The binder covered a stretch of exposed β-strands and their flanking loops on bacterial dTDP-4-dehydrorhamnose 3,5-epimerase. Aromatic side chains and prolines made the middle of this surface largely nonpolar, with charged residues around it.

Target sequence: MKIENTPLEGAFVLIPRIYSDERGFLMESYRKDVLKRELGIDLEFVQDIHSRSVKNTLRGLHFQWDPLMGKLMRVTVGSAFLMAVDIRKDSPTLGRWFGLEASAENHKQVWAPAGFARGFCALTEVAEVQYKCTGIYNPACESGLRWDDPEIGIQWPVAEPLLSDKDSNAQTLAQWLARPESDYFKL

Starting minibinder, 91 residues: RRREERIEAFREAFRRLSRRFTVIWFNAASDFRFRSFDDDDDREYELTATTPDGRTITLYLRPDDDDDDDDEARELVRELERVFRAYMRSR

Every structure and binding outcome here came from computation, not measurement.

The binder's first strand lay against target Trp97 to Gly99, and its first helix reached from target Pro157 to Glu105. Each mutant was made from the best design so far, called the parent, and compared with it.

## Mutant 1: S18D, N27I, R62D

When S18D, N27I and R62D were made, predicted recognition of the target deteriorated sharply. No reliable pose emerged. In the parent, binder Ser18 lay against target Glu101 and binder Arg62 formed a salt bridge with target Glu4, so both aspartates may have met charge repulsion. Isoleucine also lacked the amide with which binder Asn27 hydrogen-bonded to the backbone of target Trp97.

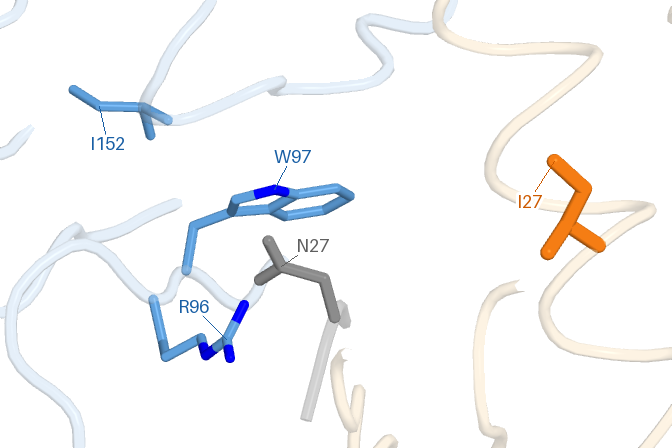
N27I laid onto the parent's pose, with the old side chain gray, the new one orange, and target Arg96, Trp97 and Ile152 blue. The close-ups each come from a single predicted structure, whose polar contacts are dashed; the discussion ignores those that don't recur across predictions.

## Mutant 2: E8W, R55P

E8W and R55P meant a large predicted loss in complex formation. Binder Arg55 had touched target Gly153 and hydrogen-bonded to the backbone of target Pro150. Proline did neither and, lacking a backbone NH, may have disturbed the binder's third strand. Binder Glu8 had only grazed target Lys55, and tryptophan found no lasting partner.

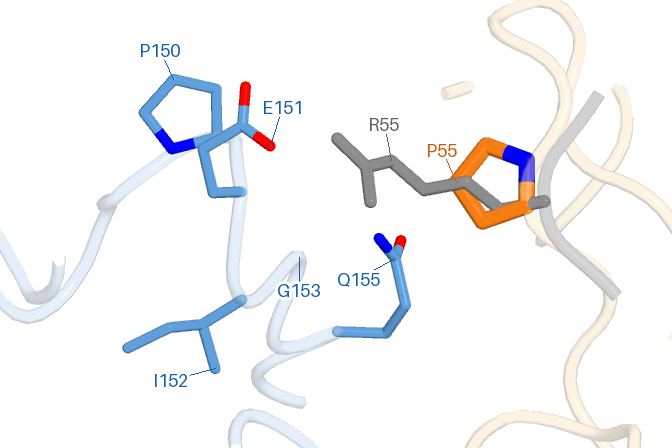
R55P with target Pro150, Gly153 and Gln155.

## Mutant 3: F21Q, V23I, R35L

The binder was changed by F21Q, V23I and R35L, and what followed for predicted binding was severe impairment. The mutant could not be placed with confidence. Binder Phe21 and Arg35 had bonded through their backbones to target Lys108 and Asn5, while binder Val23 had brushed target Gly99 and Leu100. Such contacts need not depend much on the side chain, leaving the loss unexplained.

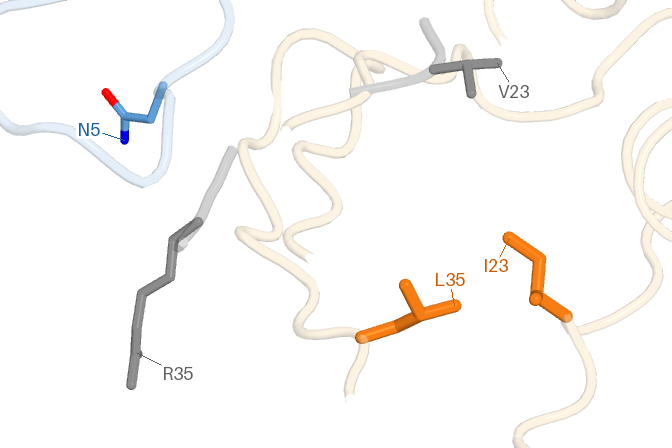
R35L and V23I laid onto the parent's pose, with target Asn5.

## Mutant 4: F26T, F34H

In the modelled complex, the mutant carrying F26T and F34H bound more favorably than the parent and became the new parent. On the binder's first strand, Thr26 kept the contacts with target Pro7 and Phe98 and added a hydrogen bond to the backbone of target Trp97. Threonine favors strands and offers both a methyl and a hydroxyl, which plausibly suited this spot. Binder His34 lost a faint contact with target Glu4 and Asn5, but neither change was tested alone.

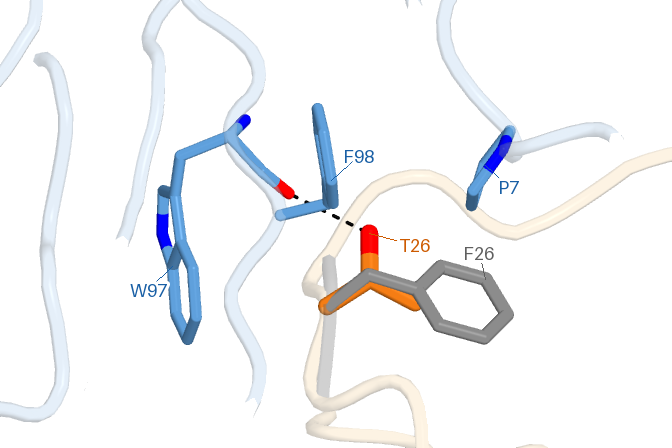
F26T with target Pro7, Trp97 and Phe98.

## Mutant 5: R11I, T26Q, F32M

With R11I, T26Q and F32M, computed recognition deteriorated greatly, and the pose shifted. Binder Ile11 still touched target Leu123 and Pro157 but lost arginine's hydrogen bonds to target Asn56 and the Pro157 backbone. Binder Gln26 gave up the bond to target Trp97, and binder Met32 left the target's Asn5 to Pro7 segment. Any of these losses could have contributed.

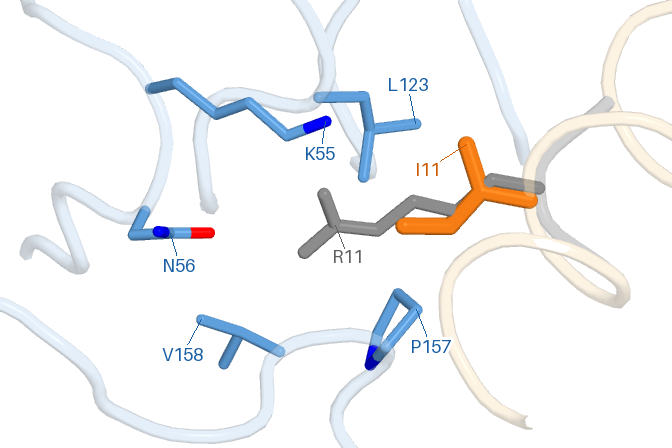
R11I with target Lys55, Asn56, Leu123 and Pro157.

## Mutant 6: I24M, A28W, M88E

The computed consequence of I24M, A28W and M88E was a large loss in complex formation, with no dependable pose. Binder Ile24 had rested on target Pro7 and Phe98, binder Ala28 on target Arg96, and binder Met88 on target Gln155. Added flexibility, bulk and charge, respectively, were possible causes.

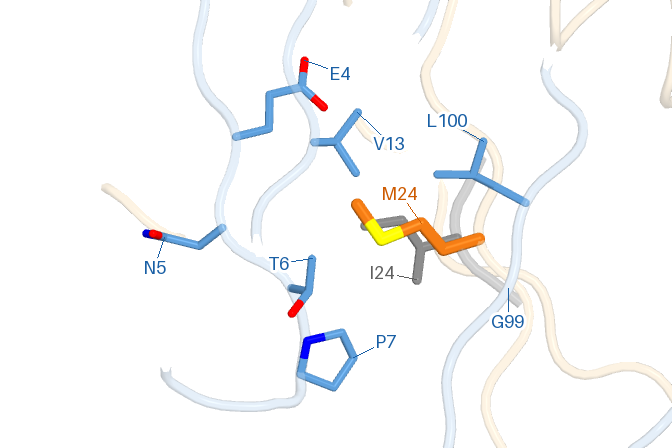
I24M laid onto the parent's pose, with target Pro7, Val13 and Leu100.

## Mutant 7: D64N, Y87R

The changes D64N and Y87R had essentially no net effect on predicted binding, so the parent stayed. In a binder loop, Asn64 replaced a salt bridge to target Lys108 with a hydrogen bond. On the binder's last helix, Arg87 bonded to the backbone of target Trp156 as tyrosine had. Keeping both partners may have made the swaps tolerable.

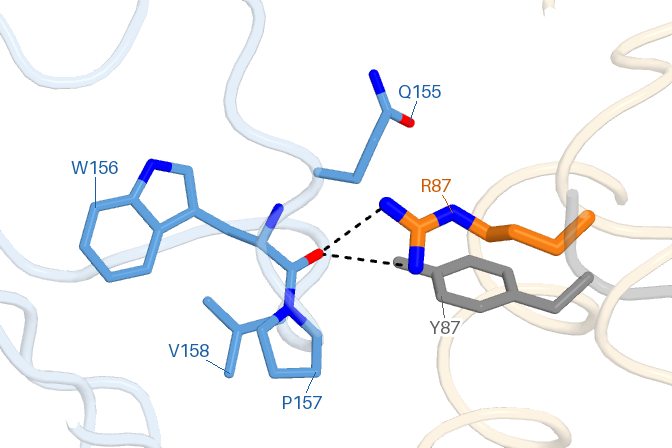
Y87R with target Gln155, Trp156 and Pro157.

## Mutant 8: F14Y, S36R

Modelled with the target, the F14Y and S36R mutant bound about as favorably as the parent and was not kept. On the binder's first helix, Tyr14 gained a hydrogen bond to the backbone of target Glu101 but lost contact with target Phe81, perhaps an even trade. Binder residue 36 only skimmed target Glu4 in either form.

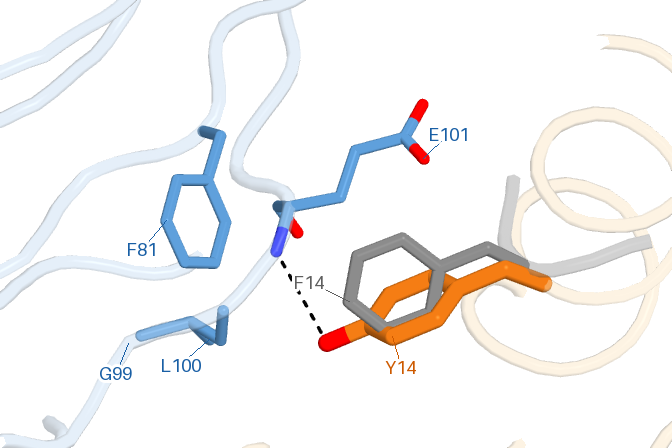
F14Y with target Phe81, Leu100 and Glu101.

## Mutant 9: R11F, I24W

Once R11F and I24W were made, predicted recognition deteriorated steeply. Binder Trp24 kept target Pro7 and Phe98 and also reached target Glu4, Thr6 and the Asn5 backbone. Binder Phe11, however, retained only target Leu123. As in mutant 5, a nonpolar replacement removed arginine's hydrogen bonds, suggesting that Arg11 mattered, although it was never changed alone.

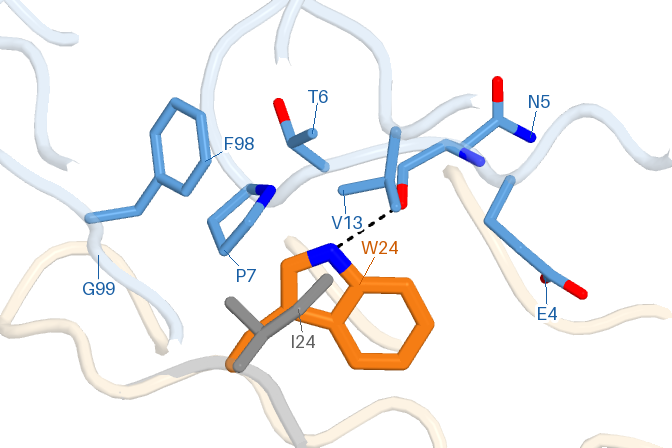
I24W with target Glu4, Asn5, Thr6, Pro7 and Phe98.

## Mutant 10: R35H, S36T, F37Y

R35H, S36T and F37Y made no real difference to computed complex formation and were not carried forward. These positions on the binder's second helix had at most glancing contact with target Glu4 and Asn5, and no steady contact afterward, so probably little was at stake.

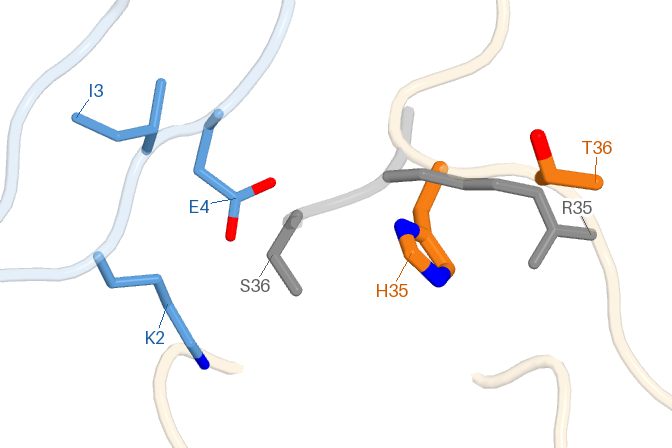
R35H and S36T with target Lys2, Ile3 and Glu4.

## Mutant 11: A28G, I57L

The binder was changed by A28G and I57L, and predicted binding was impaired. Without alanine's methyl, binder Gly28 scarcely reached target Arg96, and binder Asn27 also stopped resting against that arginine. Binder Leu57 preserved the contacts with target Trp97 and Gln155, so a loop loosened by glycine was a plausible, unproven cause.

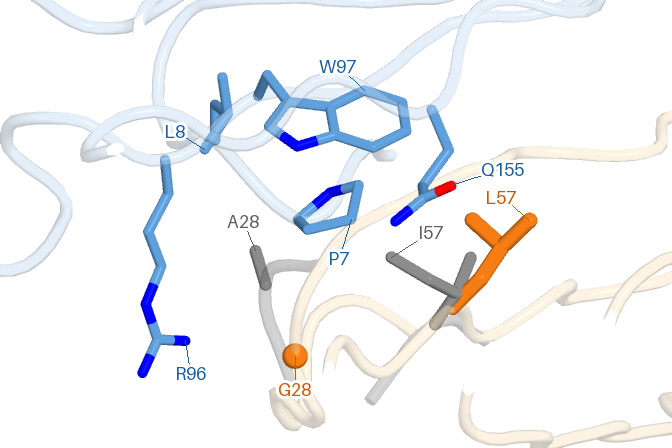
I57L and A28G with target Arg96, Trp97 and Gln155.

## Mutant 12: T22M, F32T

In the computed complex, the T22M and F32T mutant bound less favorably than the parent. Binder Met22 settled against target Glu4, Val13, Ile15 and Lys108, which threonine had hardly reached. Binder Thr32, though, lost the target's Asn5 to Pro7 segment, as methionine had in mutant 5. That segment may have needed a broad aromatic face.

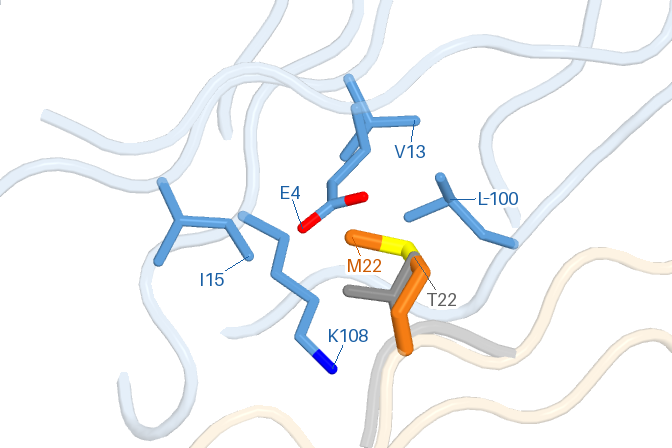
T22M with target Glu4, Val13, Ile15 and Lys108.

## Mutant 13: F21E, R55L

With F21E and R55L, expected recognition deteriorated drastically, and the pose was uncertain. Leucine could not supply binder Arg55's hydrogen bond to the backbone of target Pro150. Binder Phe21 had met target Lys108 through its backbone, so its ring may instead have supported the binder's own fold. Both positions had figured in earlier large losses, always alongside other changes.

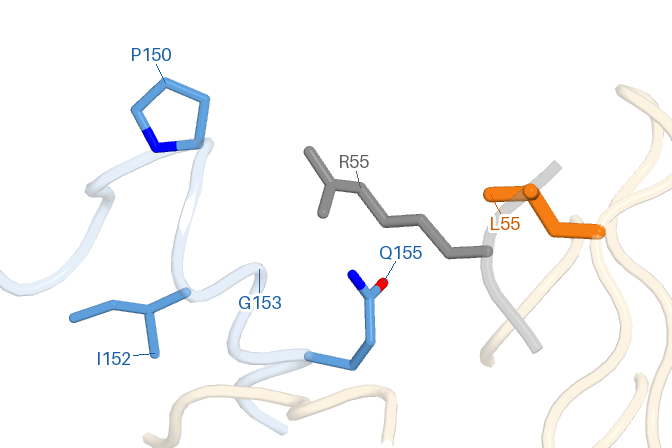
R55L laid onto the parent's pose, with target Pro150, Ile152 and Gly153.

## Mutant 14: N27W, F32W, F37M

N27W, F32W and F37M left predicted complex formation about the same, and the parent was retained. Binder Trp27 exchanged hydrogen bonds to target Trp97 and Ile152 for wider contact reaching target Pro7, Leu8 and Thr93. Binder Trp32 held the target's Asn5 to Pro7 segment, consistent with an aromatic preference, and binder Met37 paired its backbone with target Ile3. These gains may have offset the lost bonds.

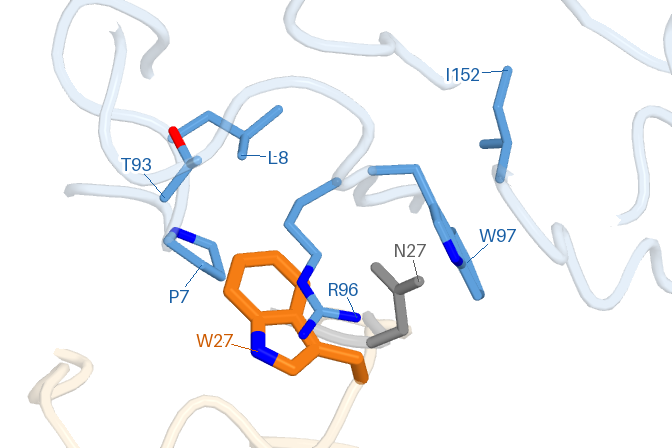
N27W with target Pro7, Leu8, Thr93, Arg96 and Trp97.

## Mutant 15: I7L, W25F, I57F

The binder was changed by I7L, W25F and I57F, and predicted binding was enhanced, making this the new parent. Binder Leu7 added target Pro157 to its contacts with Val158 and Ala159. The smaller binder Phe25 released that proline but kept target Phe81, Trp97 and Gln155 and the backbone bond to Gly99. Binder Phe57 still lay against target Trp97 and Gln155. The three may have fitted this patch better together, though the contacts alone did not explain the gain.

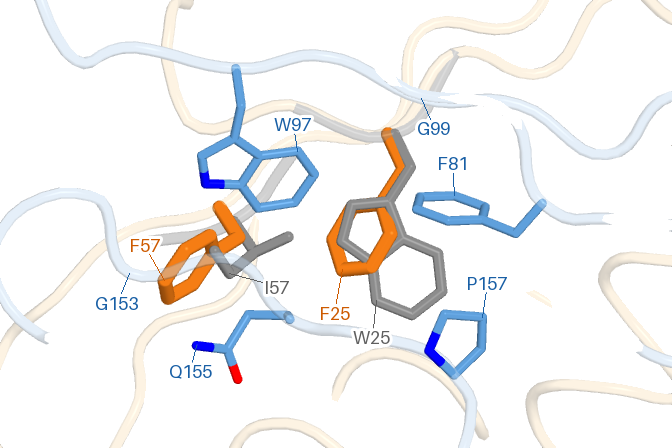
W25F and I57F with target Phe81, Trp97, Gln155 and Pro157.

## The resulting design

Mutant 15 was the best design overall, with better predicted binding than the start. It carried I7L, W25F, F26T, F34H and I57F.

Final sequence: RRREERLEAFREAFRRLSRRFTVIFTNAASDFRHRSFDDDDDREYELTATTPDGRTFTLYLRPDDDDDDDDEARELVRELERVFRAYMRSR

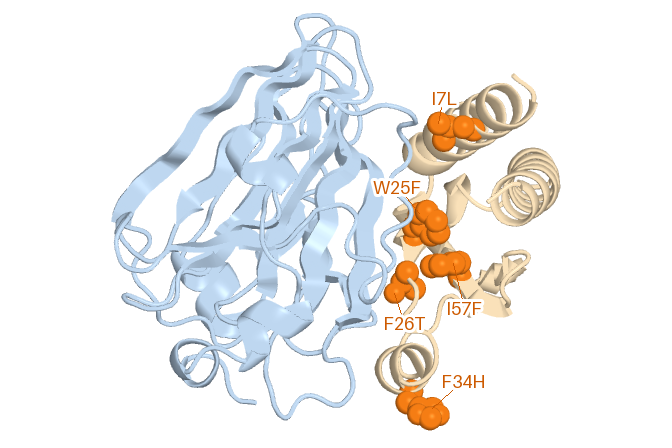
The final complex, with the target pale blue, the binder pale orange and side chains that differ from the start as orange spheres.

Because changes always came in groups, preferences at single positions remained inferences. The predictions favored a binder strand bonded to the backbone of target Trp97 and Gly99, with nonpolar Ile24, aromatic Phe25 and small, hydrogen-bonding Thr26, followed by Asn27 and Ala28 in the loop. Around it, they favored nonpolar binder side chains: Leu7 by target Pro157, Phe57 by target Trp97, and aromatic rings at binder positions 14 and 32, facing target Leu100 and Pro7. Binder Arg11 appeared worth keeping for its hydrogen bonds to the target's backbone.

Binder positions 36, 37, 64 and 87 tolerated the changes tried. The predictions argued against nonpolar replacements for binder Arg11, losing the rings at 21 or 32, glycine at 28, proline or leucine at 55, and acidic side chains facing target Glu4 and Glu101.